Substitutions in a minibinder against a Knr4/Smi1-like protein

The target is a Knr4/Smi1-like domain-containing protein from Erysipelotrichaceae, or possibly one domain of it: MLNELKEIEMLYMQGQKRYDEVELHPKIMQFYLKEAPVSDIEYQDVKDLMGFAFPKDLEEFYTYKNGSSSLEVVVTSKDRRYRILPLAAIIELKMYFQNKEEKNVSGKGYANIEQPNWIAFGASEDGSFLLLDTTTNDILEYQFGEQVTVEKIADNLTQLFVQTIPKLKELL

The starting binder has 64 residues: MKKEEVEKLRREFERSDLSPRVRRNGERLFRLYDRDPDSVSVELLIAMVTIIMGFDEEDQRRAQ

Computed backbone of the complex, before any changes:
Amino acid sequence: MLNELKEIEMLYMQGQKRYDEVELHPKIMQFYLKEAPVSDIEYQDVKDLMGFAFPKDLEEFYTYKNGSSSLEVVVTSKDRRYRILPLAAIIELKMYFQNKEEKNVSGKGYANIEQPNWIAFGASEDGSFLLLDTTTNDILEYQFGEQVTVEKIADNLTQLFVQTIPKLKELL
Amino acid sequence: MKKEEVEKLRREFERSDLSPRVRRNGERLFRLYDRDPDSVSVELLIAMVTIIMGFDEEDQRRAQ
Repeated sequence: MLNELKEIEMLYMQGQKRYDEVELHPKIMQFYLKEAPVSDIEYQDVKDLMGFAFPKDLEEFYTYKNGSSSLEVVVTSKDRRYRILPLAAIIELKMYFQNKEEKNVSGKGYANIEQPNWIAFGASEDGSFLLLDTTTNDILEYQFGEQVTVEKIADNLTQLFVQTIPKLKELL
Repeated sequence: MKKEEVEKLRREFERSDLSPRVRRNGERLFRLYDRDPDSVSVELLIAMVTIIMGFDEEDQRRAQ
């Protein structure tokens, strides 16, 4: 995982001037590089709050950085770009979806985002989420559109970064 | 009750000083909800609009 992340970081630094719609400001990389890792205390807080250990596939990233709030480190085959959410936001989303006051009991036309085995850990500006399925390590793309769609896009988070590298080489 | 939360968020969204890109994306999310409100999770709409507004706020602060 870390080698793939280092290559993604390098591609952003090298491709900065080819990003026509949004200049990758040097401050964006400065904020990304300053992101601190998640501590053991914070991992224990997740276990205490959510009743399960933080997934090891996510833990490898979060031990490196607590999210990527300023840098879209994931690009899917559909060219959708994602930021990885900080740990606090993951917890808030999980609790929000599990503790909603009112549920759609018919099941028609709404997302099953509240599934116990799904963790929303990434988000795009266009209203999509990256989910980890904690039972399989599958990476799912959850798209908010005319109908909700859920698609498996990678076997694990490392493979999602592996897939991102060629997309970034095309875009940057 | 849920519709009230959506309308409260819509008013906040409309009042906010958003980049053109985030404004277009948020408007699209509200339009998708408005087309068929009973088929879309209010919680999902609220979460995603709140997140993209947060991204925009942070990006603007960091650019200053």

The site combines a nonpolar surface, including target L85, L93, F97, F129, Y142 and F144, with the acidic target loop residues E125 and D126 and charged groups such as target R83 and K100. The binder meets it mainly through helices 2 and 3. All structures and changes in binding described here are computed predictions, untested by experiment. Each variant is made from the baseline, the best design so far, and compared with it. Residues belong to the binder unless identified as the target's.

1. The first variant combines R35→H and E43→Q, and the predicted effect is negative. R35 forms a salt bridge with target E146, whereas the shorter histidine finds no lasting partner. Q43 still lies against target Y96 and F97 but exchanges target K100 for E102. Both substitutions remove a charge, and either could be responsible.

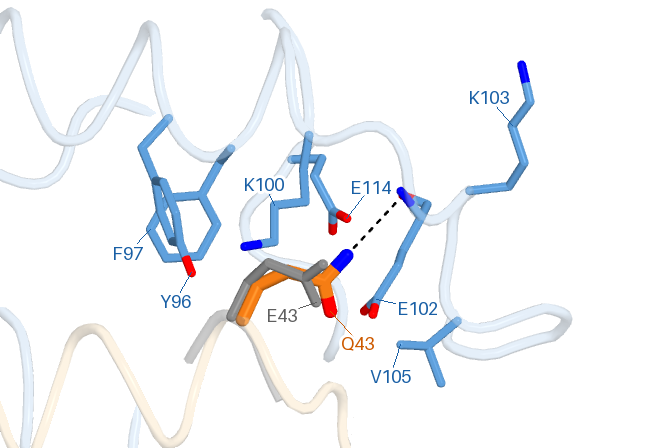
E43→Q, with the old side chain in gray, the new one in orange and target residues, including Y96, F97, K100 and E102, in blue. These views use one predicted model apiece and draw its polar contacts as dashes; the description keeps to bonds found in a majority of the models.

2. I52→L has a negative predicted effect. Both isomers rest against target E125, while elsewhere E43 leaves target F97 and I51 gains target A123. The site may prefer the branching of isoleucine, but the contacts offer no clear explanation.

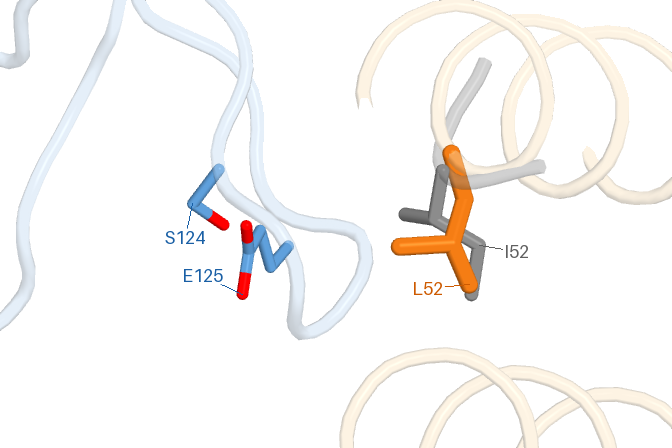
I52→L beside target S124 and E125.

3. For M1→I, R21→Q and I51→L together, the predicted effect is strongly negative. The binder can no longer be placed reliably on the target. In the baseline, M1 only grazes the surface, R21 pairs with target E125, and I51 sits against target L93 and F129. The lost charge and the altered nonpolar shape are plausible causes, though neither is isolated.

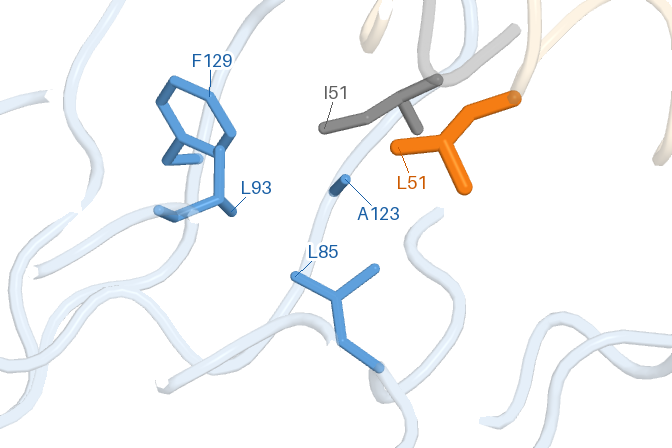
I51→L among target L85, L93, A123 and F129.

4. R28→Y gives a strongly negative predicted effect. R28, in helix 2, donates a hydrogen bond to the backbone of target D126, and with tyrosine no convincing bound arrangement emerges. A rigid ring probably cannot reproduce the reach and hydrogen bonding of arginine.

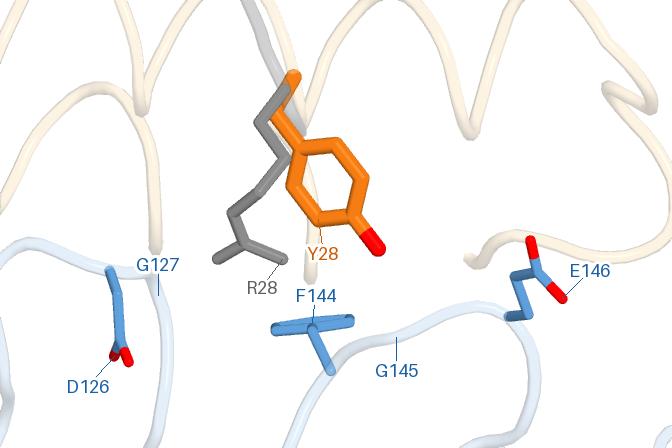
R28→Y near target D126, G127 and F144.

5. With F55→S, the predicted effect is strongly negative. The phenyl ring on helix 3 lies against target R83, L85 and A123, whereas the serine variant has no dependable placement. A small polar side chain would presumably leave this patch uncovered.

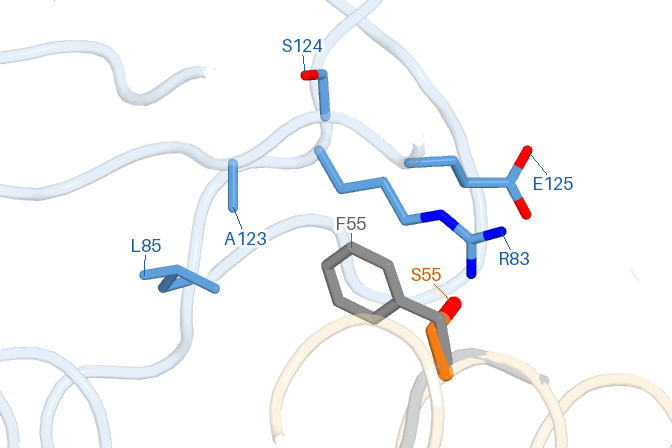
F55→S laid onto the earlier design's pose, with target R83, L85 and A123.

6. The substitution V22→I has a positive predicted effect. V22, in helix 2, scarcely reaches target E125, but isoleucine is larger by one carbon and settles against it. That closer fit may outweigh the contacts lost between E43 and target F97 and between L44 and target F144. This variant becomes the baseline.

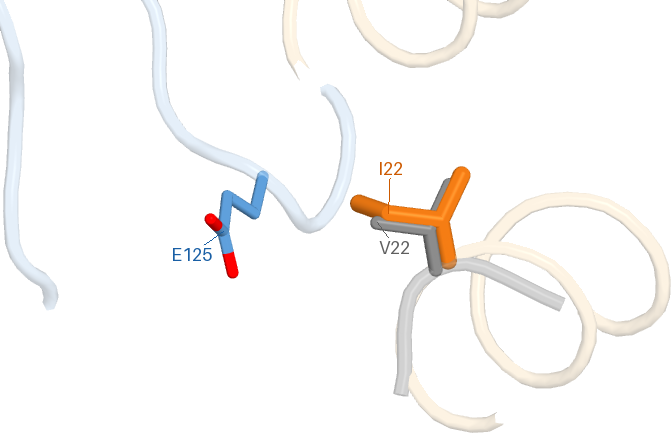
V22→I beside target E125.

7. L32→T and M48→A are made together, and the predicted effect is positive. T32 keeps target F144 but leaves G145, while A48 keeps target G127, F129 and F144 but leaves Y142. L44 and L45 now also meet target F144, suggesting that smaller side chains let the helices close around its ring. Neither substitution can be credited alone, and both are carried forward.

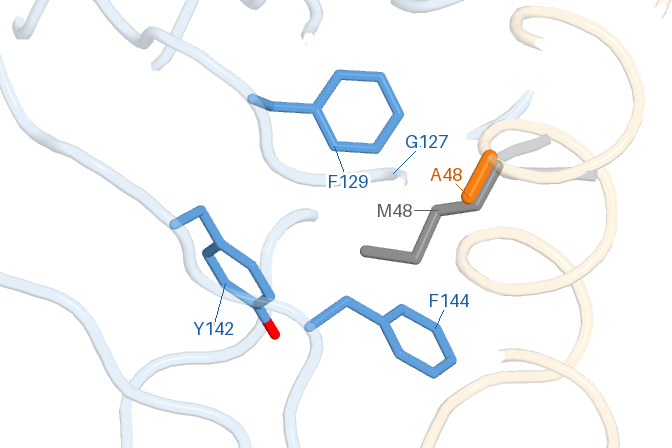
M48→A among target G127, F129, Y142 and F144.

8. Pairing I46→L with F55→L produces a strongly negative predicted effect. L46 makes fuller contact with target Y96. However, F55 spans target R83, L85, A123, S124 and E125 in this baseline, and leucine retains only target R83. The reduced coverage probably contributes to the decline.

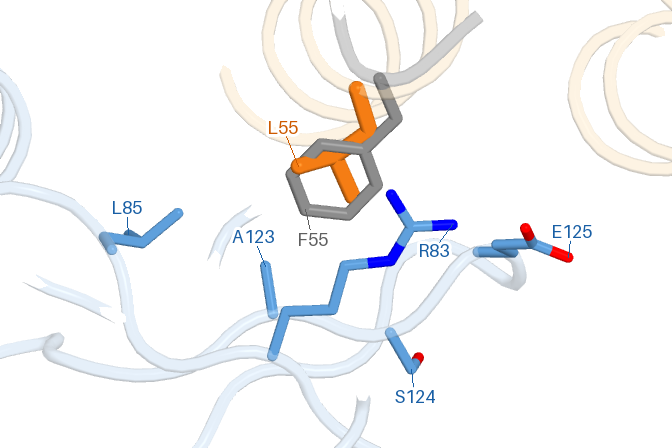
F55→L with target R83, L85, A123, S124 and E125.

9. For F55→K with R62→I, the predicted effect is negative. K55 forms a salt bridge with target E125 but gives up target L85, A123 and S124. I62 stays against target F31 yet cannot make arginine's hydrogen bonds to target S69 and S70. The new charge pair apparently fails to repay the combined losses.

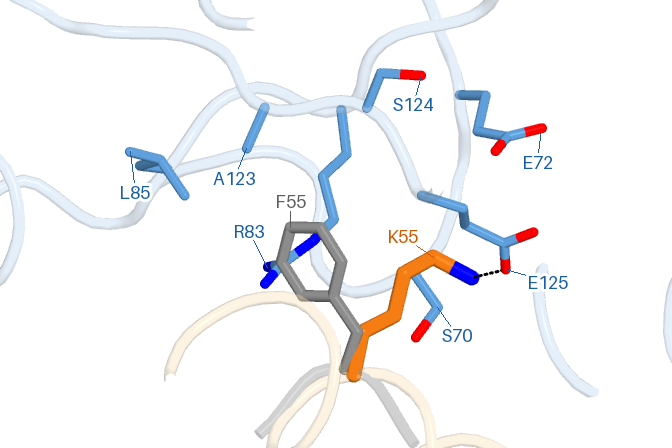
F55→K near target S70, R83, L85 and E125.

10. S41→D is neutral in its predicted effect, so the baseline stands. The loop serine only brushes target E114. Aspartate forms a salt bridge with target K100 but also brings a negative charge near target E114, and attraction and repulsion may roughly cancel.

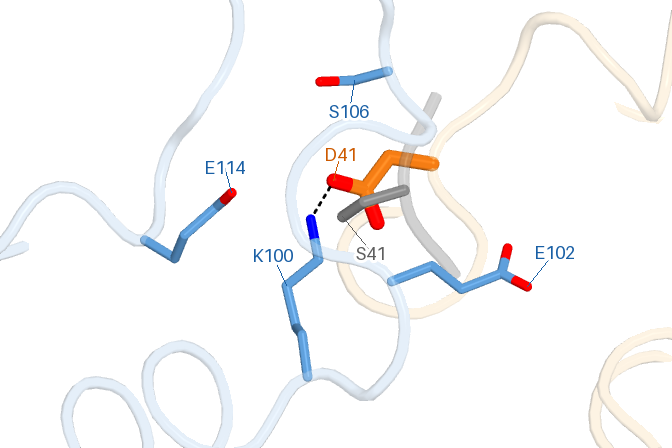
S41→D with target K100, E102, S106 and E114.

11. With S41→E, the predicted effect is again neutral, and serine stays. The longer acid pairs with target K100 and reaches target Y110, but it too lies near target E114. As with aspartate, a salt bridge in surroundings of mixed charge brings no evident gain.

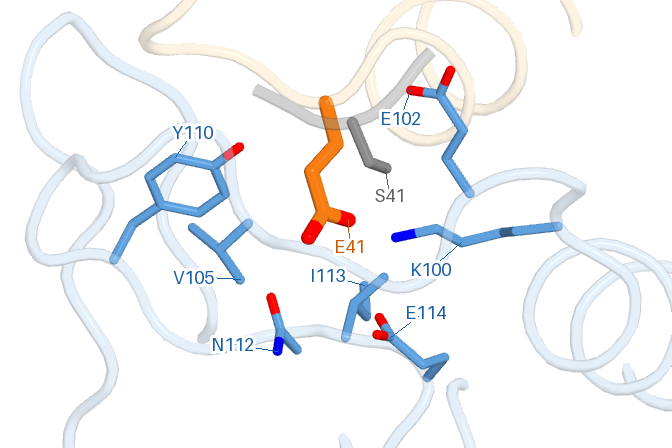
S41→E with target K100, Y110 and E114.

12. The combination of E12→K, R35→K and L44→I has a neutral predicted effect and is not retained. Positions 12 and 35 have no persistent target partner before or after. I44 keeps target I113, Y142 and F144 while trading target F129 and V148 for F97, which looks like an even exchange of nonpolar contacts.

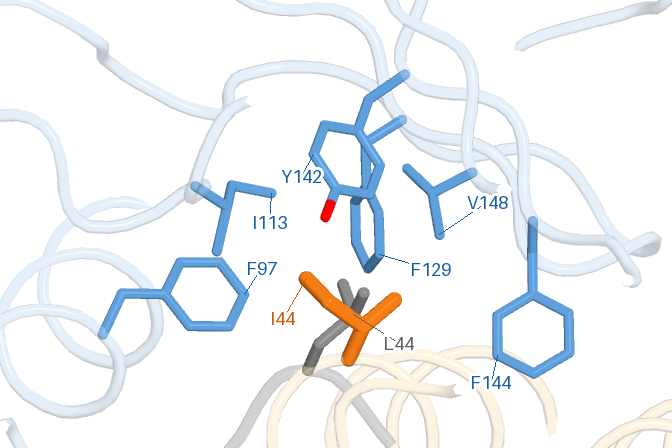
L44→I among target F97, I113, F129, Y142, F144 and V148.

13. F55→L alone has a negative predicted effect. Leucine again touches only target R83, supporting the inference that this patch needs the breadth of a ring as well as hydrophobicity. The decline is smaller than in variant 8, so I46→L seems to add a cost in that pairing.

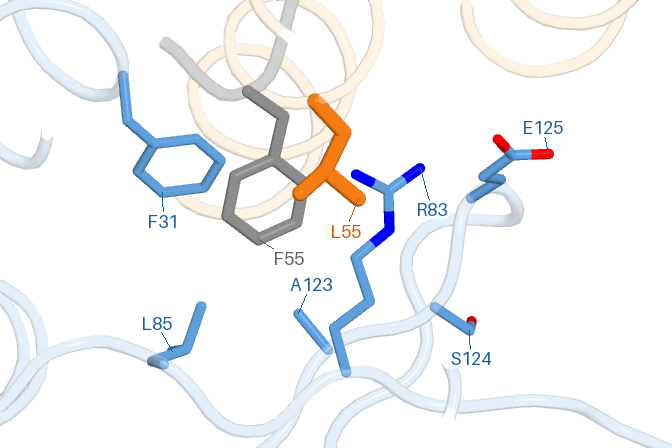
F55→L with target F31, R83, L85 and A123.

14. When K2→R, L29→R and V40→I are combined, the predicted effect is strongly negative. No trustworthy complex results. In the baseline, K2 meets target E102, V40 meets target F144, and L29 fits against target G127 and F144. A long, charged side chain in the snug position 29 is a likely difficulty, although the other substitutions cannot be excluded.

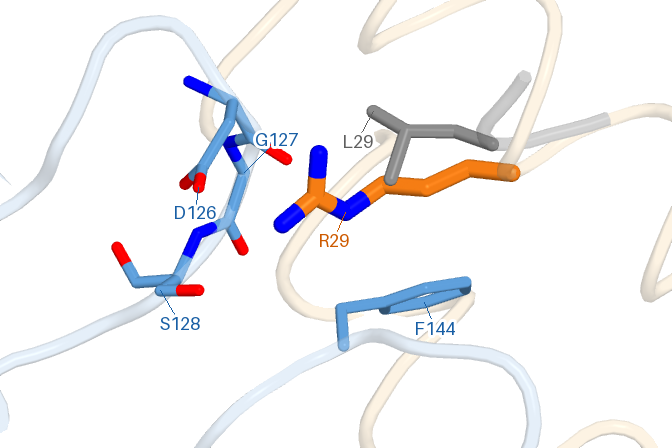
L29→R laid onto the earlier design's pose, with target D126, G127, S128 and F144.

15. S39→K with I52→Q gives a strongly negative predicted effect. Position 39 remains at the fringe of the interface. Q52 adds a hydrogen bond to the backbone of target S124, but I22 leaves target E125, and N25 loses both its hydrogen bond to that residue's backbone and its contact with target D126. The new polar group may unsettle the fit of helix 2 along this loop.

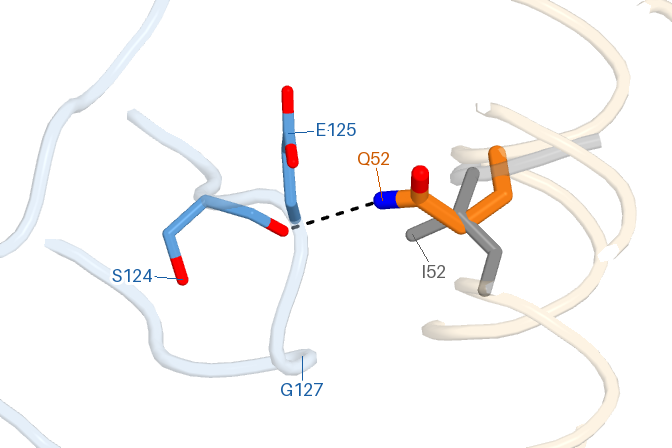
I52→Q beside target S124, E125 and G127.

16. For L45→V, the predicted effect is negative. Valine still touches target F144, but R28 loses its hydrogen bond to that residue's backbone, and the more distant D59 and R62 lose contacts too. A shorter, β-branched residue, less suited to a helix, may shift the seating of helix 3.

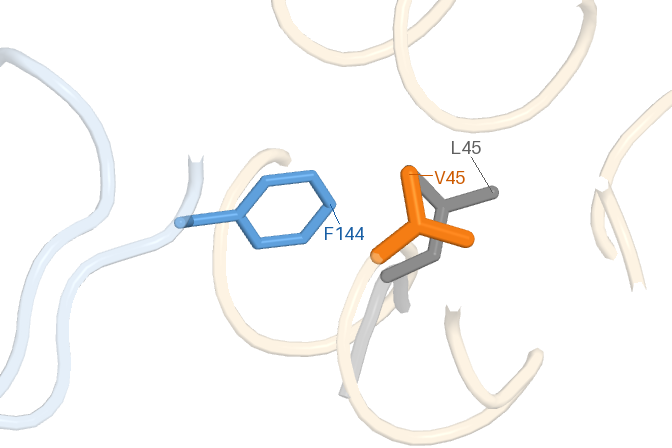
L45→V beside target F144.

17. Together, K2→R, S39→A and L44→I have a positive predicted effect, and all three enter the baseline. R2 lies near the like-charged target K103, A39 skims target Y110, and I44 keeps target I113, Y142 and F144 while losing F129 and V148. Elsewhere, R62 gains a salt bridge with target E35, but that also occurs in the neutral variant 12, which shares L44→I. The contacts therefore do not explain the gain.

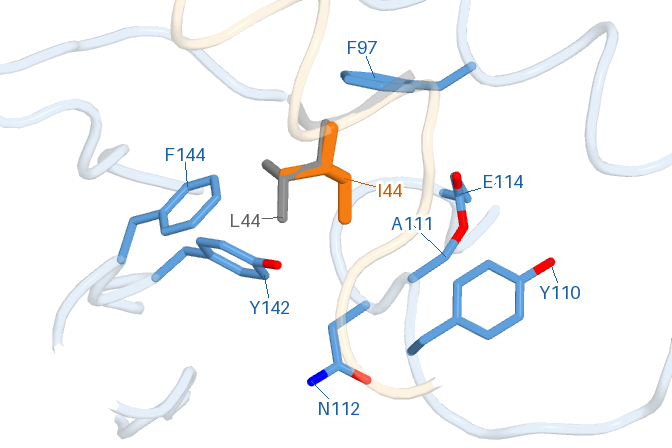
L44→I with target F97, Y110, Y142 and F144.

18. L29→F and Q64→W yield a strongly negative predicted effect. The binder's position on the target becomes uncertain. Q64 bonds to target K27 through its own backbone, which tryptophan could in principle preserve, whereas a ring at position 29 may crowd target G127 and F144. This reading agrees with variant 14, although neither variant changes L29 alone.

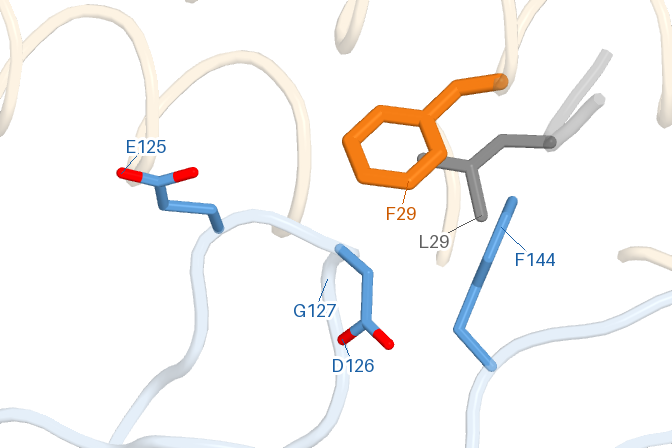
L29→F near target E125, D126, G127 and F144.

19. With R21→F and A47→Y, the predicted effect is strongly negative. F21 touches target E125 but cannot form arginine's salt bridge. A47 rests on target F97, whereas Y47 extends to target L93 and F129, and I51 loses target L93. Both the missing charge and crowding by tyrosine may contribute.

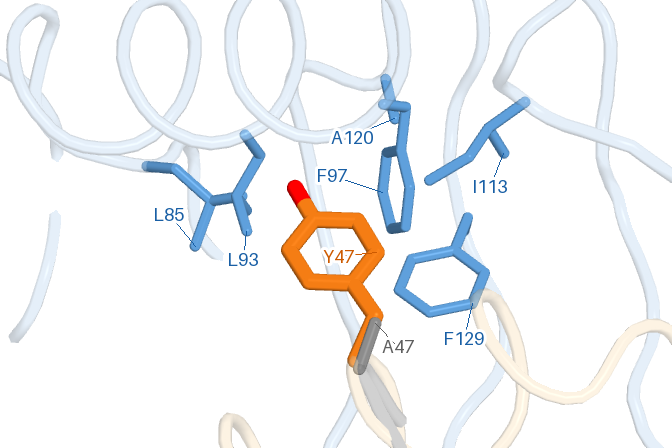
A47→Y among target L93, F97 and F129.

The best design overall is variant 17, which carries K2→R, V22→I, L32→T, S39→A, L44→I and M48→A. Its interface is modelled with confidence, and its predicted binding is far better than that of the starting design.

Its sequence is: MRKEEVEKLRREFERSDLSPRIRRNGERLFRTYDRDPDAVSVEILIAAVTIIMGFDEEDQRRAQ

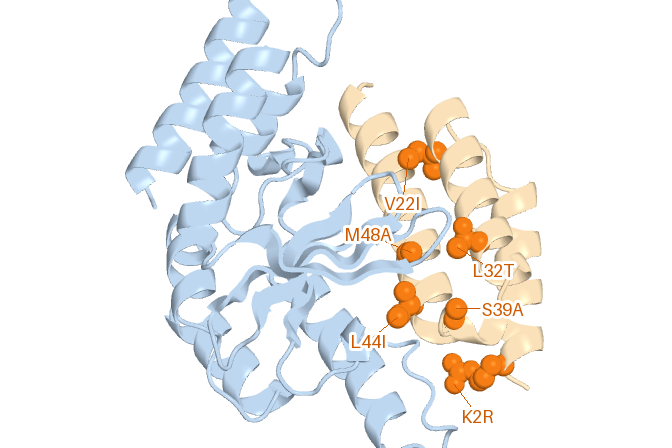
The final complex, with the target in pale blue, the binder in pale orange and side chains that differ from the start as orange spheres.

The predictions favor a binder whose helix 3 presents closely fitted nonpolar side chains. These are phenylalanine at 55 across target R83, L85 and A123, isoleucine at 51 against target L93 and F129, isoleucine at 52 against target E125, and leucine or isoleucine at 44. Around target F144, they favor leucine at 29 and 45 with the smaller pair T32 and A48.

Along the target's acidic loop, they favor isoleucine at 22 and arginine at 28, which bonds to the target backbone. The best design also keeps R21 and N25 on this loop, with D59 and R62 pairing with target R83 and E35, respectively.

The clearest changes to avoid are removing the ring at 55, putting tyrosine at 28, shortening 45 to valine and replacing isoleucine at 52. Combined substitutions also argue, less directly, against charge or extra bulk at 29, a large residue at 47 and loss of the positive charge at 21. An acid at 41 offers no predicted benefit, even though it adds a salt bridge.